# A minibinder against Elliptochloris profilin

The target is profilin from the Elliptochloris clade: MAEPSEQIGTTESSTNSTVAAGAQQKLSDCSRVLVFDSSGHVLHSTFVVRRDELPALASCVGDRDTAVRNGLVVEGQHFEVHRHHPPLVYGRGSLGLAPEFSEGAAVCAVDRGPAGLPVYAIVTYRMPHVSARVVPLLQEFCREYLQG

The starting binder has 69 residues in three helices: SDEEYEEFEEEVEKSFEIFGFSKDEKKDFLEDQKSAMELMINKPNTSEEVKEKLKTQLKVVNKKLKELQ

The predicted pose of the binder on its target:
């Protein structure tokens, strides 16, 4: 009677579409958005992911000393950590010779995402968008779209 | 504008709640934001629209810093 192809529940594609819609709704002012899980699966990204950057981004919330020492790296761009306050970390691009190109970066960790794995959301944002504005939006996005 | 001021003030208060900051941590957070805003405001190639928005936000930051003294 029942076919092996019964109704399919939430799939990876459906989850990714929901995450992308949430990012468009909540994080549209961010220059970059990346969402990935602890297995290295990318749920959403607005840029070409450099996979060698994912382990440090995944560990930064739980490892303050390494995060502060090494900073955050997104698309090869380095951000100095200014606040480490789990589940949130934020920083700003290294102060160099071009402060007009300064960007903020923030990471939020979710212990149990849609697949039951830890999930990490990363954003970068340019002025006039500052951490005081973006971090609440990032947290709301994680709560609304990434909690399992 | 008055709307930007009020909206940004609410967002700052939300950030304080999200981070669970102590008084000293609120001050450090606000000074961080202030430094970034002042850098952008002082750049000659920042558009006037962006400068005005940041000046409004900076009024909120300065008010909050004064309240924490």
């Amino acid at each position: 009677m029942a076919e092996p192809s019964e109704q399919i529940g939430t799939t990876e594609s459906s989850t990714n579409s929901t995450v992308a819609a949430g990012a468009q709704q909540k994080l549209s002012d961010c220059s970059r958005v990346l969402v990935f899980d602890s297995s290295g699966h990318v749920l959403h990204s607005t840029f070409v992911v450099r996979r060698d950057e994912l382990p440090a981004l995944a560990s930064c919330v739980g490892d303050r000393d390494t995060a502060v020492r090494n900073g955050l790296v997104v698309e090869g761009q380095h951000f100095e950590v200014h606040r480490h306050h789990p589940p949130l970390v934020y920083g700003r691009g290294s102060l160099g010779l071009a402060p007009e190109f300064s960007e903020g970066a923030a990471v939020c960790a979710v212990d149990r995402g849609p697949a039951g794995l830890p999930v990490y959301a990363i954003v970068t944002y340019r002025m006039p968008h500052v951490s005081a504005r973006v971090v609440p939006l990032l947290q709301e996005f994680c709560r609304e779209y990434l909690q399992g | 504008s008055d709307e930007e001021y009020e909206e940004f003030e609410e967002e700052v208060e939300k950030s304080f709640e999200i981070f669970g900051f102590s008084k000293d941590e609120k001050k450090d957070f606000l000074e961080d934001q202030k430094s970034a805003m002042e850098l952008m405001i002082n750049k000659p190639n920042t558009s006037e629209e962006v400068k005005e928005k940041l000046k409004t936000q900076l009024k909120v930051v300065n008010k909050k810093l004064k309240e924490l003294q």

On the target, the site spans a helix running through Ala132, Arg133 and Pro136, the preceding loop from Met127 to Val130, strands bearing His82, Arg83, His85 and Tyr90, and a patch around Pro99. All structures and binding outcomes here are computer predictions, not measurements.

Mutations are always in the binder. Each mutant is compared with the parent sequence, meaning the best design so far.

## 1. Positions 8 and 28

Relative to the parent sequence, phenylalanine 8 to methionine with aspartate 28 to arginine makes the predicted interaction weaker. In the parent, Phe8 rests against target Val130, Ala132 and Arg133, while Asp28 only grazes target Arg83. The mutant cannot be placed reliably. Losing the ring or bringing two positive charges together could be responsible.

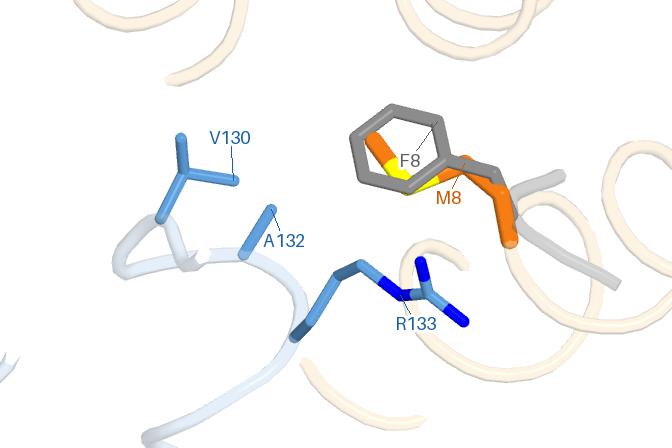
Phenylalanine 8 to methionine beside Val130, Ala132 and Arg133, with the old side chain gray, the new one orange and target residues blue. Here and below, any dashes link polar atoms that lie close in one sampled model; the discussion ignores those that don't recur across predictions.

## 2. Position 21

With phenylalanine 21 to tyrosine, the predicted affinity falls. This loop residue has no lasting contact with the target in the parent, and the mutant's pose is uncertain, so the contacts do not explain the cost of the added hydroxyl.

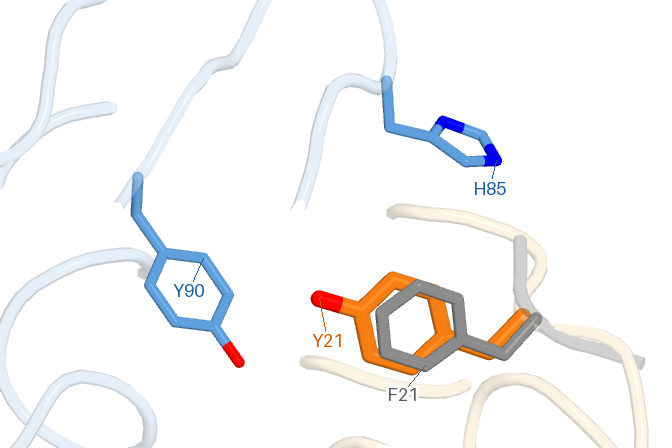
Phenylalanine 21 to tyrosine near target His85 and Tyr90, overlaid on the parent's pose.

## 3. Positions 28 and 43

For aspartate 28 to glutamate with lysine 43 to asparagine, modelled binding is essentially unaffected. The longer Glu28 forms a salt bridge with target Arg83, as does binder Glu25. Meanwhile, Asn43 gives up lysine's packing against target Glu100, and binder Leu39 leaves target Pro99. Gains and losses may cancel, and the parent is kept.

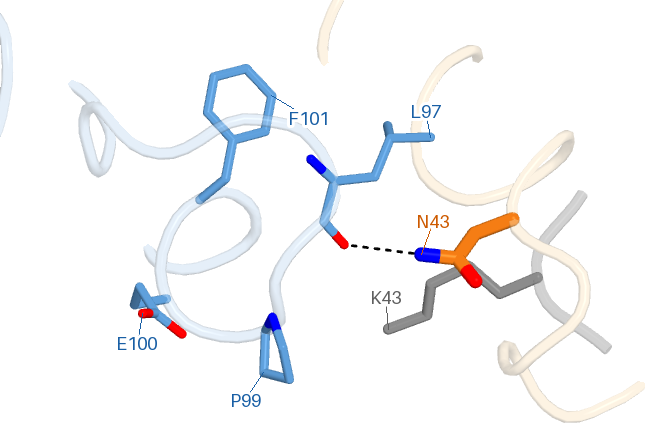
Lysine 43 to asparagine beside target Leu97, Pro99, Glu100 and Phe101.

## 4. Position 14

With lysine 14 to aspartate, the modelled complex seems more loosely bound. Lys14, in the first helix, lies against target Pro136 and forms a salt bridge with Glu140. No dependable pose emerges for the mutant, but a short acid would probably lose the packing and repel Glu140.

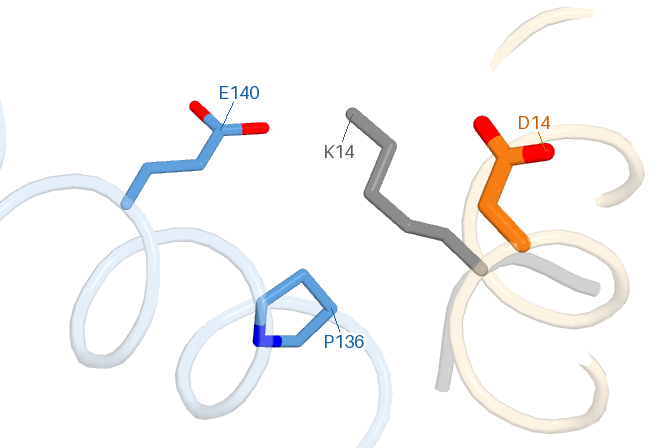
Lysine 14 to aspartate near target Pro136 and Glu140, overlaid on the parent's pose.

## 5. Positions 28 and 36

Swap aspartate 28 to serine and alanine 36 to proline, and the design is predicted to bind much like the parent sequence. Ser28 stays on the fringe of target Arg83, while Pro36 settles against target Arg92, which alanine only brushed. Binder Phe29 loses its contact with target Ser131, and binder Asp32 its hydrogen bond to target His82. Although proline often disrupts helices, the pair shows no net cost. It is not adopted.

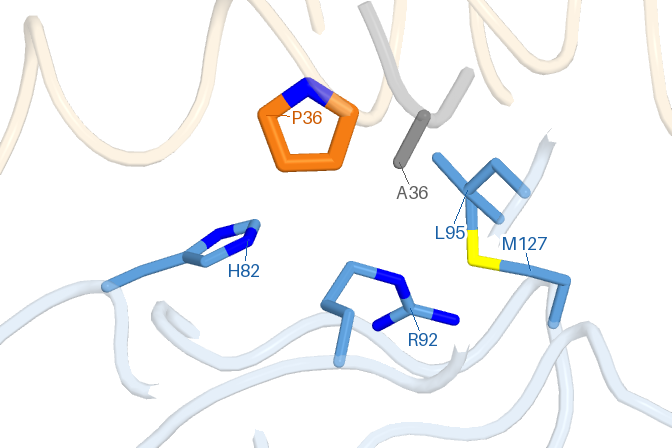
Alanine 36 to proline among target His82, Arg92, Leu95 and Met127.

## 6. Positions 4 and 7

Glutamate 4 to phenylalanine with glutamate 7 to phenylalanine produces looser predicted binding than the parent sequence. Early in the first helix, Glu4 forms a salt bridge with target Arg133, and Glu7 sits just within reach of it. The mutant's placement is unresolved, but removing both acids plausibly leaves that arginine short of charged partners.

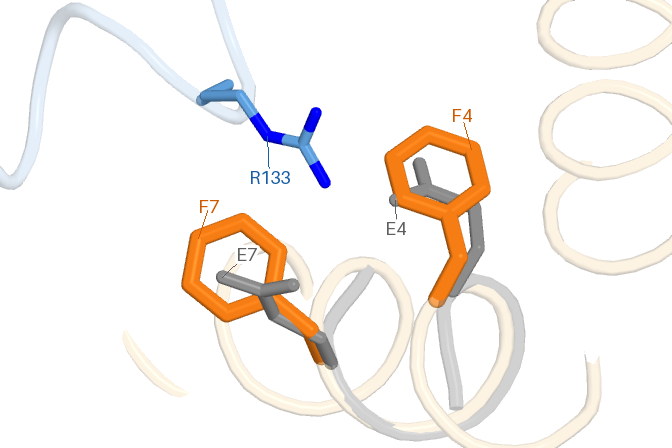
Glutamates 4 and 7 to phenylalanine near target Arg133, overlaid on the parent's pose.

## 7. Positions 25 and 29

Relative to the parent sequence, glutamate 25 to aspartate with phenylalanine 29 to threonine weakens the computed interaction. Both lie in the second helix, where Glu25 skims target Arg83 and Phe29 packs against target Tyr90, Ser131 and Ala132. The mutant has no convincing pose. Losing the large ring is the likelier cause, though the mutations are not separated.

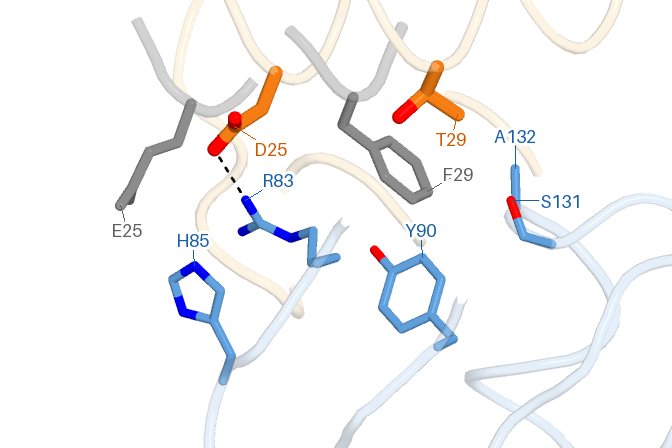
Glutamate 25 to aspartate and phenylalanine 29 to threonine, with target Arg83, His85, Tyr90, Ser131 and Ala132.

## 8. Position 29

With phenylalanine 29 to leucine alone, the predicted affinity drops, and the pose is again uncertain. Leucine is still hydrophobic, which suggests that the space by target Tyr90 and Ala132 calls for the size or flat shape of a phenyl ring.

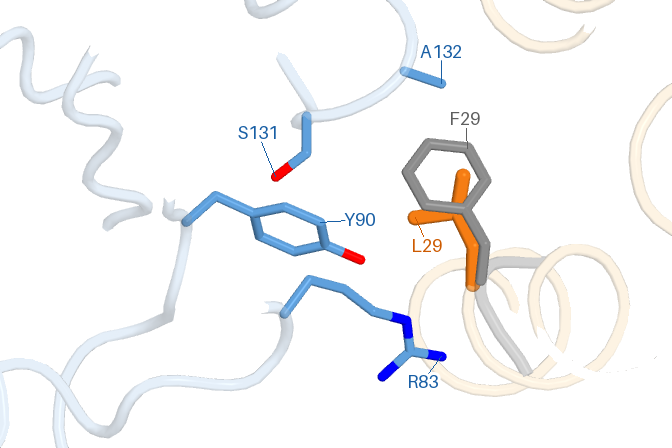
Phenylalanine 29 to leucine near target Arg83, Tyr90, Ser131 and Ala132, overlaid on the parent's pose.

## 9. Position 11

For glutamate 11 to leucine, predicted binding improves greatly. Glu11, in the first helix, packed against target Arg133 and formed a salt bridge with it. Leucine keeps the packing and also reaches Pro136 and Leu137, while binder Glu7 picks up a salt bridge to Arg133. The gain likely comes from covering a nonpolar patch while the arginine still has an acidic partner.

In the third helix, Val50 now meets target Met127 and Gln57 hydrogen-bonds to the backbone of target Pro128. The binder's Lys14, Phe29 and Asp32 lose touch with Pro136, Ser131 and His82, respectively. This mutant becomes the parent sequence.

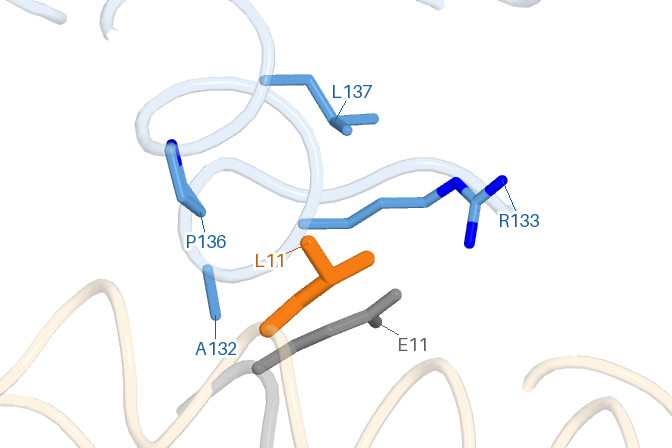
Glutamate 11 to leucine beside target Ala132, Arg133, Pro136 and Leu137.

## 10. Positions 11 and 39

With leucine 11 to phenylalanine and leucine 39 to lysine, the modelled complex seems more tightly bound. Phe11 meets the same target residues as leucine, Arg133, Pro136 and Leu137, perhaps covering them more fully. Lys39 lies against target Phe101, whereas this parent's Leu39 had no stable contact. Binder Lys14 and Asp32 also regain target Pro136 and His82. Either mutation could account for the gain, and both are carried into the new parent sequence.

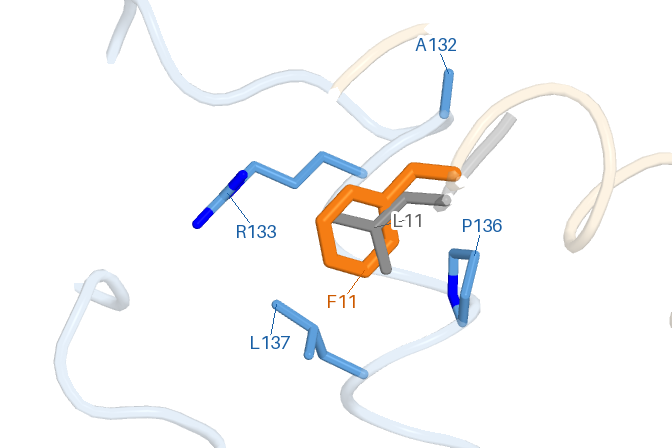
Leucine 11 to phenylalanine beside target Ala132, Arg133, Pro136 and Leu137.

## 11. Positions 7 and 21

Swap glutamate 7 to serine and phenylalanine 21 to valine, and the design ends up a much weaker binder in the prediction. In this parent, Glu7 pairs with target Arg133 and Phe21 rests on target Arg83. The mutant cannot be positioned with confidence. Serine lacks the charge and valine the ring, so both contacts probably suffer.

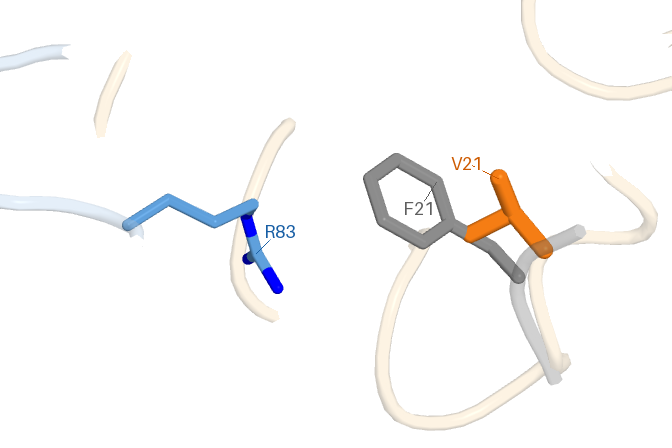
Phenylalanine 21 to valine near target Arg83, overlaid on the parent's pose.

## 12. Position 43

Lysine 43 to arginine produces predicted binding about equivalent to that of the parent sequence, which is retained. Lysine grazes target Pro99 and arginine grazes Ala98, so this loop position appears peripheral.

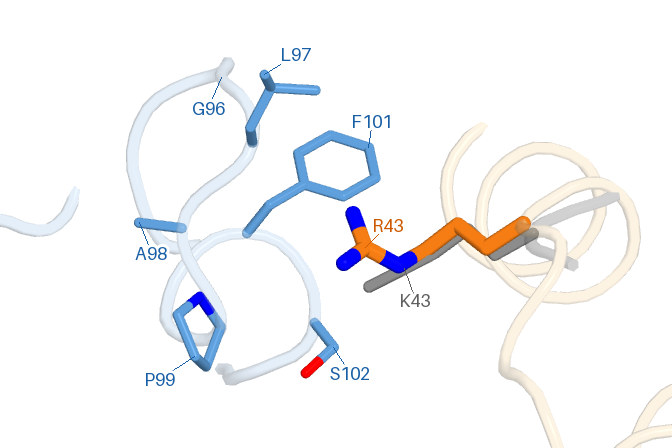
Lysine 43 to arginine beside target Gly96 through Pro99, Phe101 and Ser102.

## 13. Position 33

Relative to the parent sequence, glutamine 33 to tyrosine makes the predicted interaction far weaker. Both side chains hydrogen-bond to the backbone of target Ser131 and Ala132, but the packing moves from Ala132 to Val130. Binder Phe19 loses target Leu88, and its backbone bond to target His85 passes to binder Ile18. Binder Asp32 also loses its bond to target His82. The bulky ring may be shifting the binder out of register.

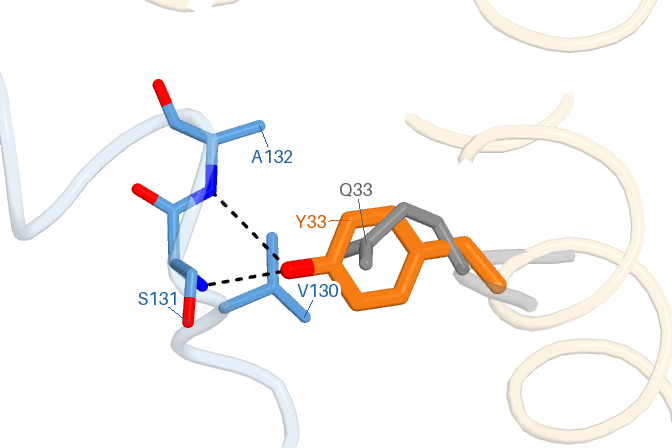
Glutamine 33 to tyrosine by target Val130, Ser131 and Ala132, with the parent overlaid on the new pose.

## 14. Positions 12 and 32

With valine 12 to tryptophan and aspartate 32 to glutamine, the computed affinity falls sharply. Trp12 presses on target Ala132, which valine hardly reached. Gln32 abandons aspartate's hydrogen bond and packing with target His82 and merely skims Arg92. Binder Ser15 and Ile18 gain packing, but Phe8 comes off target Ala132 and Phe19 stops packing on target His85 and Leu88. Tryptophan may wedge the first helix aside, although neither mutation is tested alone.

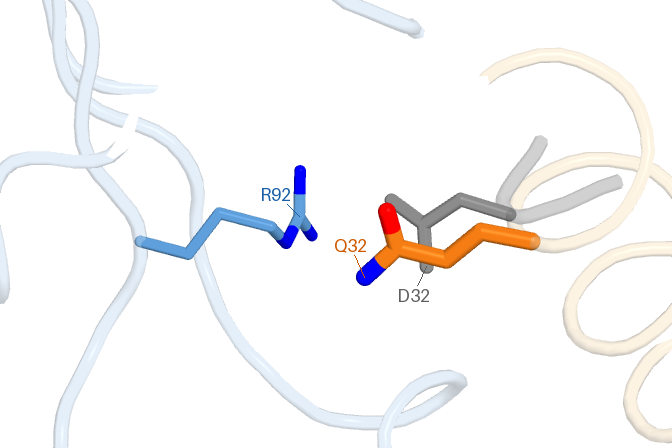
Aspartate 32 to glutamine near target Arg92, with the parent overlaid on the new pose.

## 15. Positions 29 and 32

For phenylalanine 29 to tryptophan with aspartate 32 to isoleucine, predicted binding suffers badly. Trp29 keeps target Ala132 but trades Tyr90 for Ser131, and Ile32 loses target His82. Binder Gln33 comes away from Ala132, and binder Phe19 cedes target Leu88 to Ile18. New bonds from binder Phe19 and Glu25 to target Arg83 do not compensate. Tryptophan may be too large here, but the lost aspartate could also contribute.

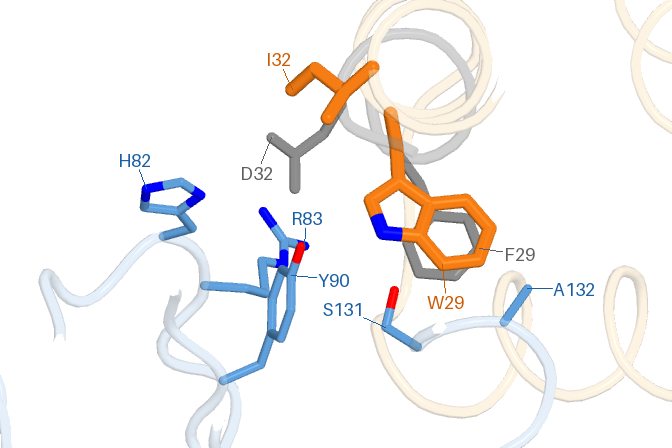
Phenylalanine 29 to tryptophan and aspartate 32 to isoleucine, with target His82, Arg83, Tyr90, Ser131 and Ala132.

## 16. Positions 18 and 57

With isoleucine 18 to phenylalanine and glutamine 57 to phenylalanine, the modelled complex seems far more loosely bound. Phe18 keeps isoleucine's contact with target Gln139 but loses Pro136. Phe57 rests on target Pro128 but cannot hydrogen-bond to its backbone as glutamine did. Binder Phe19 also leaves target Arg83 and Tyr90, and binder Val50 leaves target Met127. Either ring could be disturbing the fit.

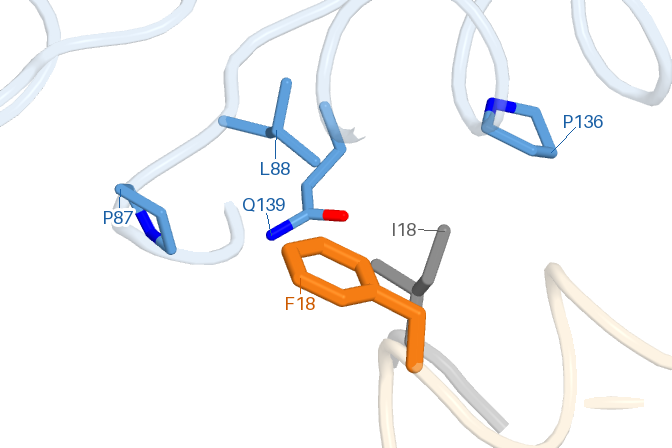
Isoleucine 18 to phenylalanine beside target Pro87, Leu88, Pro136 and Gln139.

## What the target favors

The best design is mutant 10, which carries glutamate 11 to phenylalanine and leucine 39 to lysine. It is predicted to bind far better than the starting binder, with a confidently modelled interface: SDEEYEEFEEFVEKSFEIFGFSKDEKKDFLEDQKSAMEKMINKPNTSEEVKEKLKTQLKVVNKKLKELQ

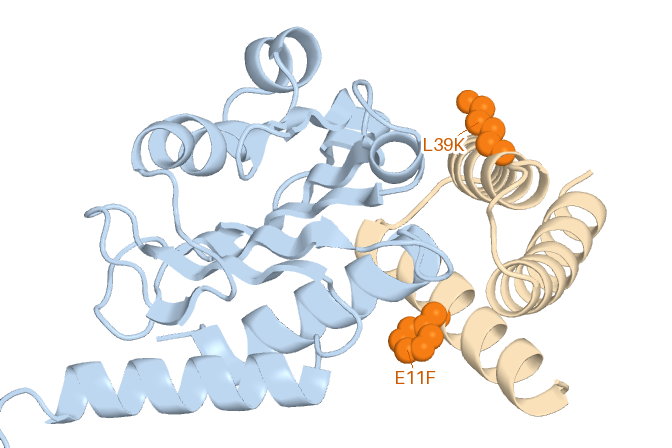
The final complex, with the target pale blue, the binder pale orange and side chains that differ from the start as orange spheres.

The predictions most clearly favor a hydrophobic side chain at binder position 11, covering target Arg133, Pro136 and Leu137. Around it, they favor an acid such as Glu7 for Arg133 and a positive Lys14 for Glu140. Single mutations support phenylalanine at binder positions 21 and 29, and glutamine at 33 against the backbone of target Ser131 and Ala132.

Binder Phe8 over target Val130, Ile18 over Pro136, Asp32 by His82 and Gln57 by Pro128 appear worth keeping, though each is changed only in a pair. Binder Phe19, never mutated, lies across target Arg83, His85, Leu88, Tyr90 and Val135, and several unfavorable mutants erode that packing. Positions 28 and 43 seem more tolerant.

The predictions argue against an acid at 14, against stripping the acids near target Arg133, and against adding bulk around target Ala132, where larger rings coincide with lost contacts elsewhere in the interface.